# Substitutions in an antibody Fv against a response regulatory domain

The target was a response regulatory domain-containing protein from Pseudomonadota.

Target sequence: MLKAVIVDGNAVSRSMLGTVLADGSYEVVGATHTSALGYGLAIKHRPHVICIAREQVEDGNNVVEQLRAELPKTLIFLVSGTLDAQAVQSAAARGVHGFIVKPFKADTVLKTIRNTVIAFVKKQQASAAKPD

Starting Fv, numbered sequentially along each chain: VH: EVQLVQSGAEVKKPGSSVKVSCKASGGLIFYYIFSWVRQAPGQGLEWMGVIIIVIDETNYAQKFQGRVTITADESTSTAYMELSSLRSEDTAVYYCARSPVLFDDVHYWGQGTLVTVSS VL: NFMLTQPHSVSESPGKTVTISCTRSSGSISSNYLQWYQQRPGSAPTTVIYEGSKRPSGVPDRFSGSIDSSSNSASLTISGLKTEDEADYYCQSRDSSLTHRVFGGGTKLTVL

In silico complex, binder last:
Amino acid sequence: MLKAVIVDGNAVSRSMLGTVLADGSYEVVGATHTSALGYGLAIKHRPHVICIAREQVEDGNNVVEQLRAELPKTLIFLVSGTLDAQAVQSAAARGVHGFIVKPFKADTVLKTIRNTVIAFVKKQQASAAKPD
Amino acid sequence: EVQLVQSGAEVKKPGSSVKVSCKASGGLIFYYIFSWVRQAPGQGLEWMGVIIIVIDETNYAQKFQGRVTITADESTSTAYMELSSLRSEDTAVYYCARSPVLFDDVHYWGQGTLVTVSS
Amino acid sequence: NFMLTQPHSVSESPGKTVTISCTRSSGSISSNYLQWYQQRPGSAPTTVIYEGSKRPSGVPDRFSGSIDSSSNSASLTISGLKTEDEADYYCQSRDSSLTHRVFGGGTKLTVL
């Protein structure tokens, strides 16, 4: 199973997303409420996917930049109740790979992750297209 | 704990085809790479090809180009390898192996399928 | 395209330490793509090292892996050898893509 970590200050959101991911055959290896603890879980478990609430992405601790430096193959998803164009553009520029909107619809969340994995693997294969 | 269960041993005549199945337990196969590897009697492991299910992409070793077809069926969690125009040197144990698409992590192997090609 | 070269055989006494080398012919060897498999007679291969040095759950810590970039090689080290370690050992890596895999020729370990 692909491993997932959840970082969200809201306990209900953590629990609901955990259930959605588990039902989608993800192994949730950790869930926590701060970016600092979330980074620690990511280093410990080396998850394939990390879902981070916008509040923890934007808390000034630069968790996205740290994850991109130390875990370049871990896919980072920003989780928010609202996604305006500026927030999406800013997060993407920092290295966030995908976006999950609250309230969670299980099929939409799992499809978002699936499409992000497709795009990441396609990009990886394109950059591996050879020099001779 | 993942199990890859392969189809049973087969005896084939030269010029025929064989299709080996590899059924995965423990979740969706979409996020995995399936490799097919063979081992002739007393020989080492020989890579035949892969399928990257998430992007529906296959790649075959040059030696097998034109003779091998690797497919997968997500609804049955099963990967397949078909080898055509069989010759006596194709007698081998055929293995499937699975790895995650995002990380090159722990690889799990099927039990192997003996294919004997004899006239 | 590259090759992975292993010694054909190694032997050592119970309780001792053995190192099996795996040398890449061209391009840089990388821990990110390096696997070691153990194959006991009559059995399928099993992973004993992944990502150059990491052990799957259930693999004893007497199995270790390392990369030496100066010699462009990987090593599997087995300390405290047991008779159950007698097997064939294969290294495996990949090219610059997700698709092409290269196996070493295999090393027969005899525990005397």
């Amino acid at each position: 199973m692909l491993k997932a970590v959840i970082v969200d200050g809201n306990a209900v959101s953590r629990s609901m997303l955990g259930t959605v991911l588990a039902d989608g055959s993800y192994e949730v290896v950790g869930a926590t409420h701060t970016s600092a603890l979330g980074y620690g879980l990511a280093i410990k478990h080396r998850p394939h996917v990390i879902c981070i609430a916008r509040e923890q992405v934007e808390d000034g601790n630069n968790v996205v930049e740290q994850l991109r430096a130390e875990l370049p193959k871990t896919l980072i998803f920003l989780v928010s109740g609202t996604l305006d164009a500026q927030a999406v553009q800013s997060a993407a520029a920092r290295g966030v790979h995908g976006f999950i909107v609250k309230p969670f619809k299980a099929d939409t969340v799992l499809k978002t992750i699936r499409n992000t994995v497709i795009a990441f693997v396609k990009k990886q294969q394109a950059s591996a297209a050879k020099p001779d | 704990e993942v199990q890859l269960v392969q189809s049973g041993a087969e005896v084939k005549k030269p010029g025929s085809s064989v299709k080996v199945s590899c059924k995965a337990s423990g979740g969706l196969i979409f996020y995995y790479i399936f490799s097919w590897v063979r081992q002739a009697p007393g020989q080492g492991l020989e890579w035949m090809g892969v399928i990257i299910i998430v992007i529906d992409e296959t790649n075959y070793a040059q030696k097998f180009q034109g003779r091998v077809t690797i497919t997968a069926d997500e609804s049955t969690s099963t990967a397949y390898m078909e080898l055509s125009s069989l010759r006596s040197e194709d007698t081998a144990v055929y293995y499937c192996a699975r790895s995650p698409v995002l990380f090159d992590d722990v690889h799990y192997w099927g039990q192997g399928t003996l294919v004997t090609v004899s006239s | 395209n590259f090759m992975l070269t292993q010694p054909h055989s190694v032997s050592e006494s119970p309780g001792k330490t053995v190192t099996i080398s795996c040398t890449r012919s061209s391009g840089s060897i990388s821990s990110n793509y390096l696997q070691w498999y153990q194959q006991r007679p009559g059995s399928a291969p099993t992973t004993v090292i992944y990502e150059g040095s990491k052990r799957p759950s259930g693999v004893p810590d007497r199995f270790s892996g390392s990369i030496d970039s100066s010699s462009n090689s990987a090593s599997l080290t087995i300390s405290g050898l047991k008779t159950e370690d007698e097997a064939d050992y294969y290294c495996q890596s990949r090219d610059s893509s997700l698709t092409h895999r290269v196996f070493g020729g295999g090393t027969k370990l005899t525990v005397l």

All structures and outcomes were computed predictions, and none was measured.

## 1. VH V101W + VL R94D

With VH V101W + VL R94D, the binder was predicted to hold the target less firmly than its parent, the starting design. VH V101 in CDR-H3 had rested against target V121, while VL R94 in CDR-L3 had sat near the like-charged target K73. The variant could not be placed reliably on the target. Tryptophan may have crowded the site and outweighed any gain from reversing the charge, but the two effects were not separated.

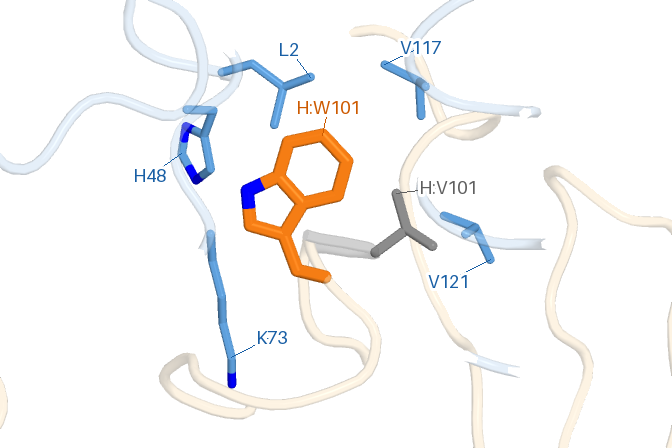
VH V101W, with the old side chain in gray, the new one in orange, and target residues including V117 and V121 in blue. Each close-up shows one of several predicted models, with close polar atoms joined by dashes; the description keeps to bonds found in a majority of the models.

## 2. VH L102K

Carrying VH L102K, the binder was expected to attach far less firmly. This CDR-H3 leucine had nestled against target H48, L75 and F120, and with lysine no dependable binding arrangement emerged. Burying a charge in that largely nonpolar patch was probably too costly.

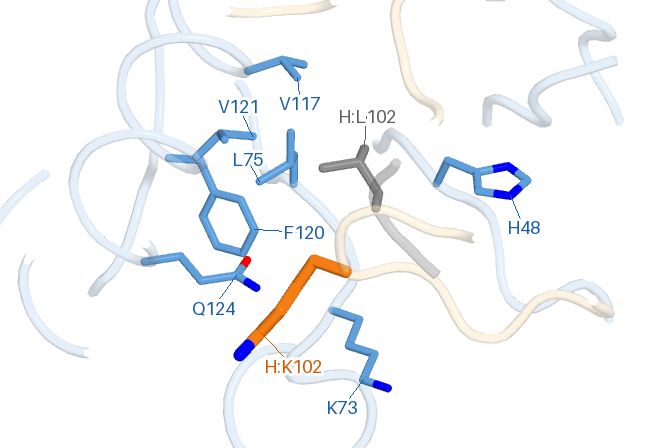
VH L102K with target H48, K73, L75 and F120.

## 3. VL S96I

VL S96I was a probable wash for predicted binding. Serine in CDR-L3 had only grazed target A128, whereas isoleucine packed against it. Covering a small alanine apparently added little, and the parent was kept.

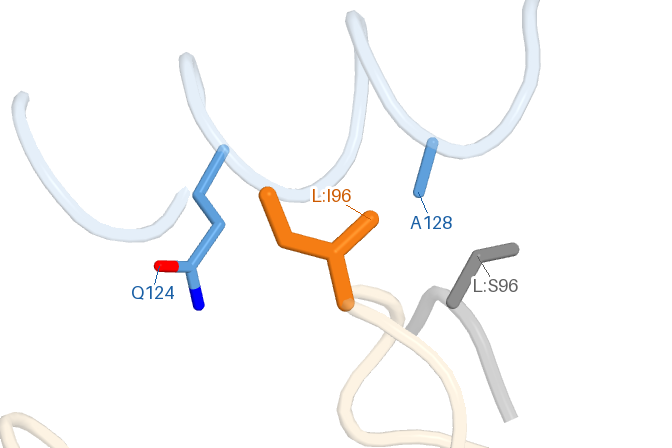
VL S96I with target Q124 and A128.

## 4. VH P100I

Built from the parent, the VH P100I variant was the stronger predicted binder and became the new parent. Proline in CDR-H3 had brushed target H48, and isoleucine lightly touched both H48 and L2. Elsewhere, VH E57 gained a hydrogen bond to target Q125, while VH Y32 lost one to the target M1 backbone and VH E74 lost its salt bridge to target R114. These mixed changes did not clearly explain the gain, though removing proline's backbone constraint may have let the loop settle better.

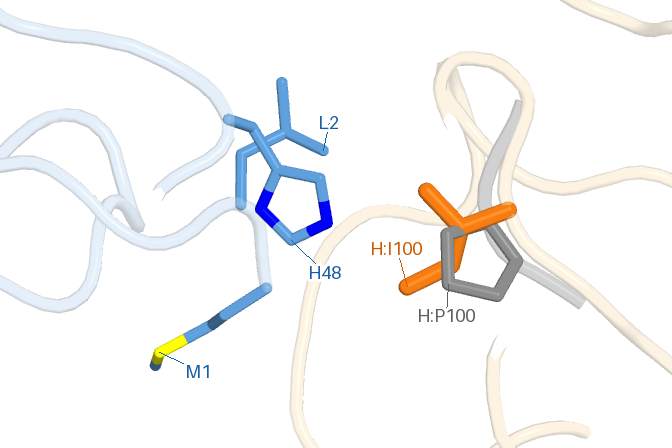
VH P100I with target M1, L2 and H48.

## 5. VL S97I

By the model's reckoning, VL S97I made a weaker binder than the parent. This CDR-L3 position traded glancing contacts with target Q125 and A128 for equally faint ones with V121 and Q125. Its neighbor, VL L98, lost a backbone hydrogen bond to target Q125, suggesting that the branched side chain disturbed the loop without adding useful packing.

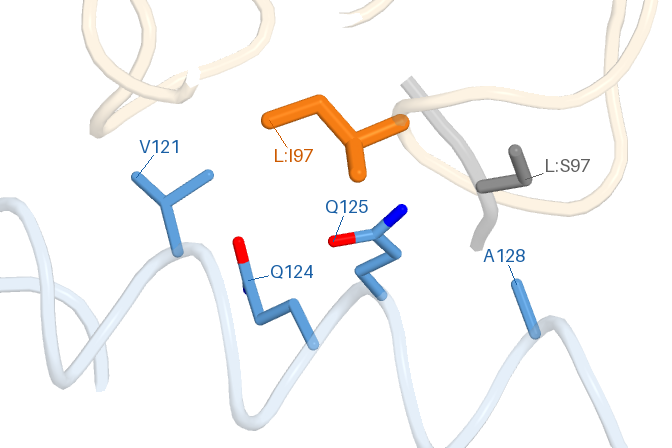
VL S97I with target V121, Q124, Q125 and A128.

## 6. VH I55Y

With VH I55Y, the modelled hold on the target was far weaker. Isoleucine in CDR-H2 had lain against target V121 and K122, and the tyrosine variant had no trustworthy placement. The space beside this target helix may have been too tight for an aromatic ring.

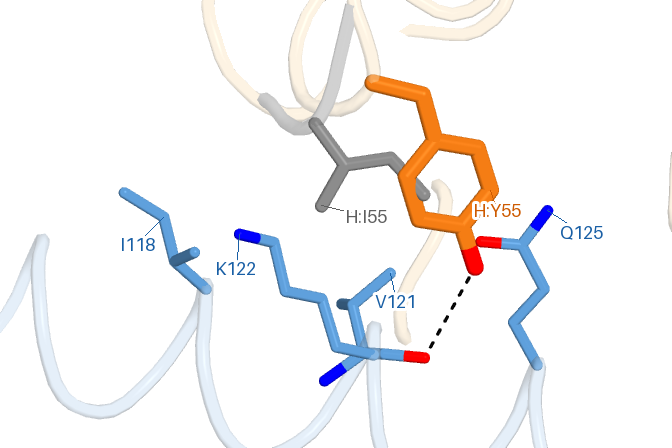
VH I55Y with target I118, V121, K122 and Q125.

## 7. VH I55M + VH F103V

Carrying VH I55M + VH F103V, the binder was predicted to attach far less firmly. In the parent, VH I55 met target V121 and K122, and VH F103 in CDR-H3 covered target P47, H48 and K73. The new complex was too uncertain for its contacts to be read. The longer methionine, the branched valine or both could have been responsible.

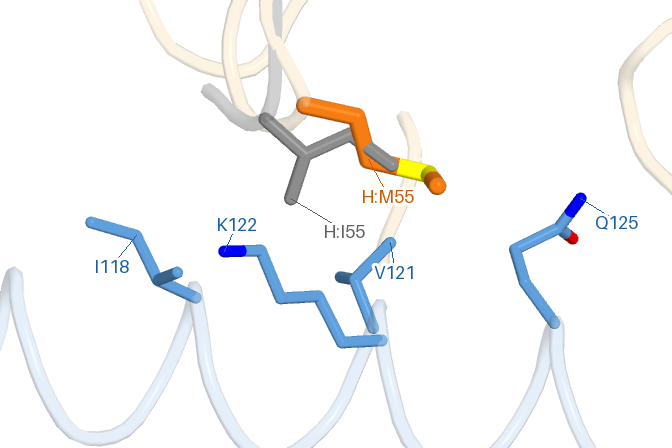
VH I55M with target I118, V121, K122 and Q125.

## 8. VH Y31I

VH Y31I was a probable impairment to predicted binding. The CDR-H1 tyrosine had packed against target L2, Y26 and V117 and hydrogen-bonded to Y26, but isoleucine kept only L2. VH F30 shifted from target I118 to V117, VH E74 regained its salt bridge to target R114, and VH E57 lost its bond to target Q125. In this parent, isoleucine seemingly covered too little of the hydrophobic patch.

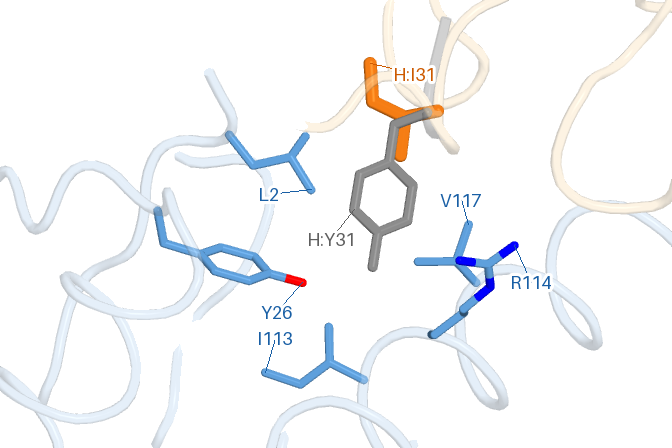
VH Y31I with target L2, Y26 and V117.

## 9. VH L28I

The VH L28I variant, built from the same parent, was computed to be neither stronger nor weaker and was set aside. Leucine in CDR-H1 had leaned on target S25, while isoleucine only skimmed S25 and R114. Packing against that small polar residue was probably worth little.

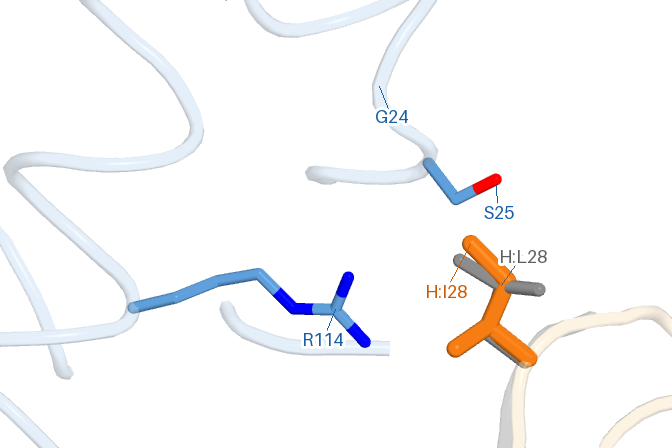
VH L28I with target G24, S25 and R114.

## 10. VH F103G

By the model's reckoning, VH F103G gave a stronger binder, and it became the parent. The ring's packing against target P47, H48 and K73 gave way to a hydrogen bond from the glycine backbone to K73. Glycine can adopt backbone angles that phenylalanine and valine disfavor, which may have helped CDR-H3 fit against this target loop.

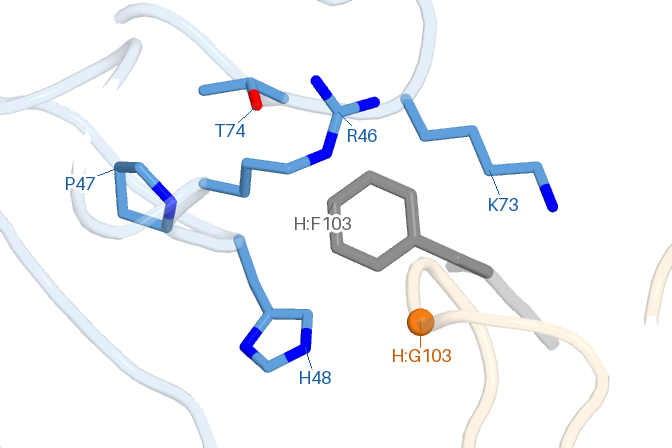
VH F103G with target P47, H48 and K73.

## 11. VH E57D + VH L102T

With VH E57D + VH L102T, the binder was expected to hold the target less firmly. In CDR-H2, the shorter aspartate lost glutamate's hydrogen bond to target Q125 and scarcely reached it. In CDR-H3, threonine kept leucine's packing with target L75 and F120 but gave up H48 and V117. Either loss of reach could have explained the result.

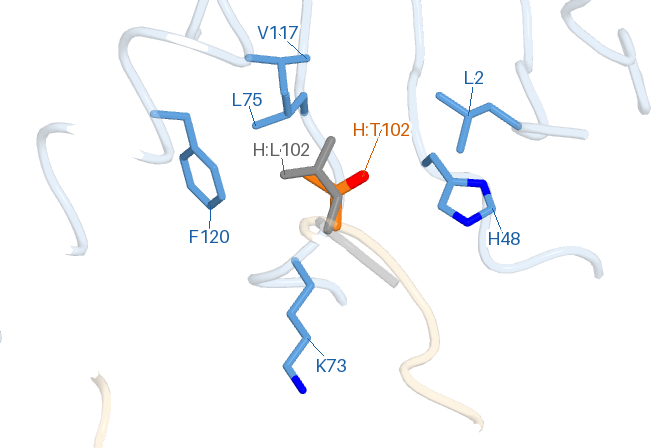
VH L102T with target H48, L75, V117 and F120.

## 12. VH L102W + VL S96T

Carrying VH L102W + VL S96T, the binder attached less firmly in the prediction. Tryptophan kept target H48, L75 and V117, exchanged F120 for L2, and hydrogen-bonded to the backbones of H48 and K73. VL T96 made a backbone hydrogen bond to target Q124, where serine had merely brushed A128. However, VH Y31 lost its packing against target Y26. The bulky ring may have displaced contacts more useful than those it added, although its effect was not isolated.

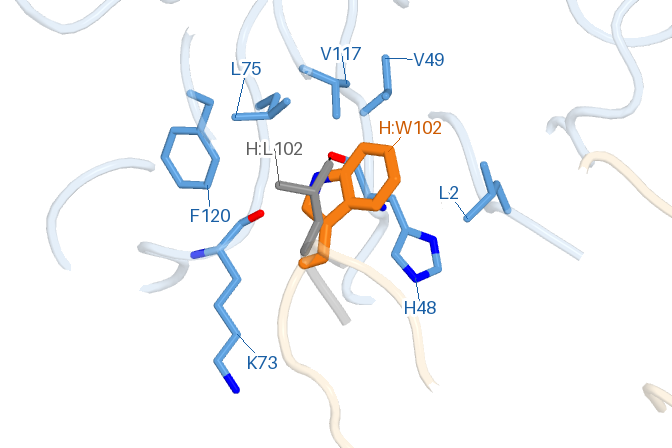
VH L102W with target L2, H48, K73, L75, V117 and F120.

## 13. VL K54R

VL K54R was predicted to be a wash and was not carried forward. Lysine and arginine at this CDR-L2 position both placed a positive charge near target R46, so any repulsion presumably remained.

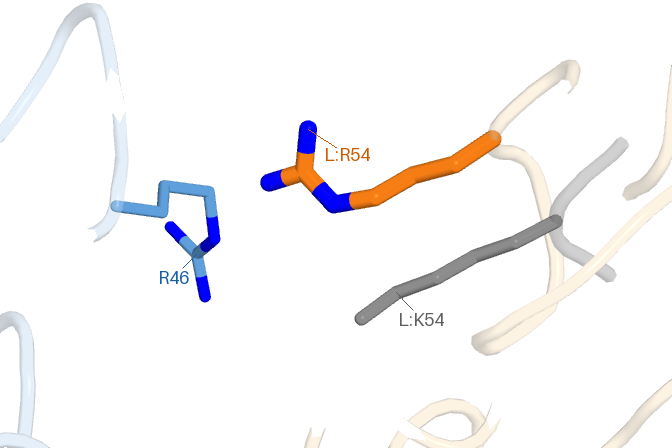
VL K54R with target R46.

## 14. VH Y31W + VH I55T

Built from the parent, VH Y31W + VH I55T was the stronger modelled binder and took its place. Tryptophan retained tyrosine's contacts with target L2, Y26 and V117, including the hydrogen bond to Y26, and extended to H48, V49 and L75. Threonine stayed against target V121 but released K122.

Around them, VH L28 gained packing with target Y26, VH I52 gained it with target V121, and VH F30 moved from target I118 to V117. VH V54 lost target V121, and VH L102 lost target H48. Fuller coverage of the hydrophobic patch, an easier fit beside the helix, or both may have produced the gain.

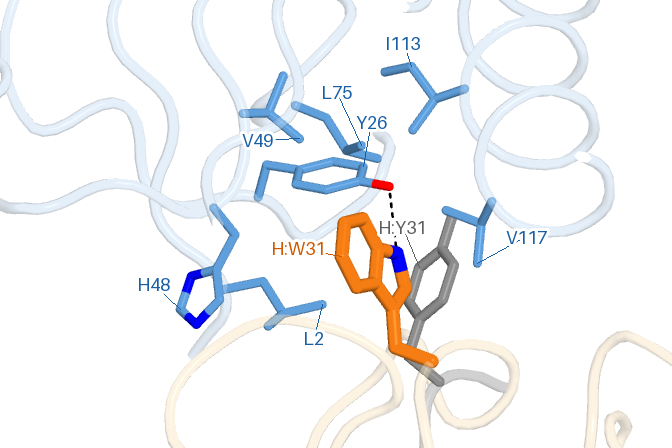
VH Y31W with target L2, Y26, H48, V49, L75 and V117.

## 15. VH W31I

By the model's reckoning, VH W31I was about as good a binder as the parent, which was retained. Isoleucine kept target L2, H48 and V117 but lost V49, L75 and Y26, along with the hydrogen bond. Meanwhile, VH F30 gained target L2, VH L102 regained target H48, and VH G103 formed a backbone-to-backbone hydrogen bond with target K73. VL K54 was no longer near the like-charged target K73, and VL L98 lost target V121.

Isoleucine covered more of the patch here than in variant 8, and its neighbors may have made up the rest. This cautioned against crediting tryptophan alone for variant 14.

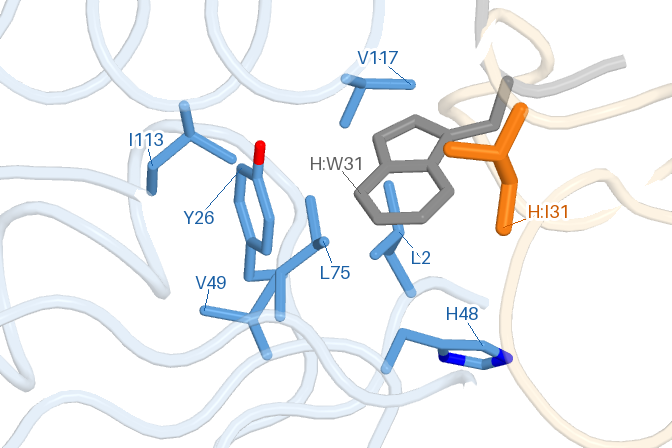
VH W31I with target L2, Y26, H48, V49, L75 and V117.

## The resulting design and what the target favored

The best design was variant 14, carrying VH Y31W + VH I55T + VH P100I + VH F103G. It was predicted to bind far better than the starting Fv, with a confidently modelled interface.

Final sequence: VH: EVQLVQSGAEVKKPGSSVKVSCKASGGLIFWYIFSWVRQAPGQGLEWMGVIIIVTDETNYAQKFQGRVTITADESTSTAYMELSSLRSEDTAVYYCARSIVLGDDVHYWGQGTLVTVSS VL: NFMLTQPHSVSESPGKTVTISCTRSSGSISSNYLQWYQQRPGSAPTTVIYEGSKRPSGVPDRFSGSIDSSSNSASLTISGLKTEDEADYYCQSRDSSLTHRVFGGGTKLTVL

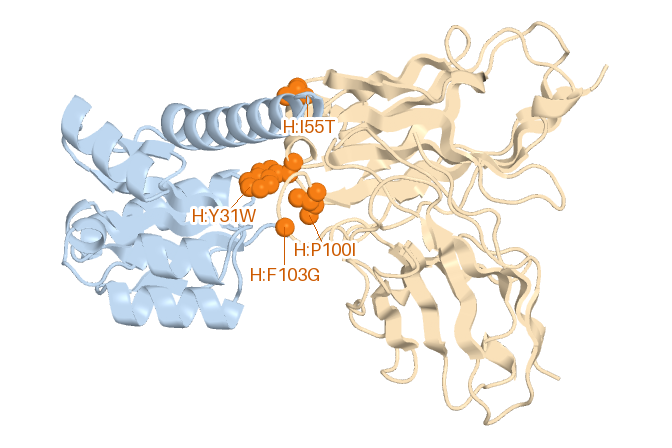
The final complex, with the target in pale blue, the binder in pale orange, and side chains that differ from the start as orange spheres.

The predictions favored nonpolar coverage of target L2, Y26, L75, V117 and F120, supplied chiefly by VH 31 and VH 102. Tryptophan served at VH 31, as did isoleucine, but only in the later parent. Leucine remained the choice at VH 102: lysine was strongly disfavored, and threonine and tryptophan each appeared in a losing pair.

Along the target helix, VH F30, I52, V54, T55 and V101 covered the stretch around R114, I118 and V121. The favored designs kept valine at VH 101 and a compact branched residue at VH 55, where tyrosine was one to avoid. Target Q125 drew hydrogen bonds from VH E57 and VL S97, L98 and T99, and the predictions favored preserving glutamate at VH 57 and serine at VL 97. Salt bridges joined VH E74 to target R114 and VL E51 to target K73, though neither binder position was varied.

In CDR-H3, the predictions preferred isoleucine to proline at VH 100 and glycine to phenylalanine at VH 103, probably for backbone fit. Overall, they favored a loop able to settle onto the hydrophobic patch, with no charge buried there and no extra bulk pressed against the helix.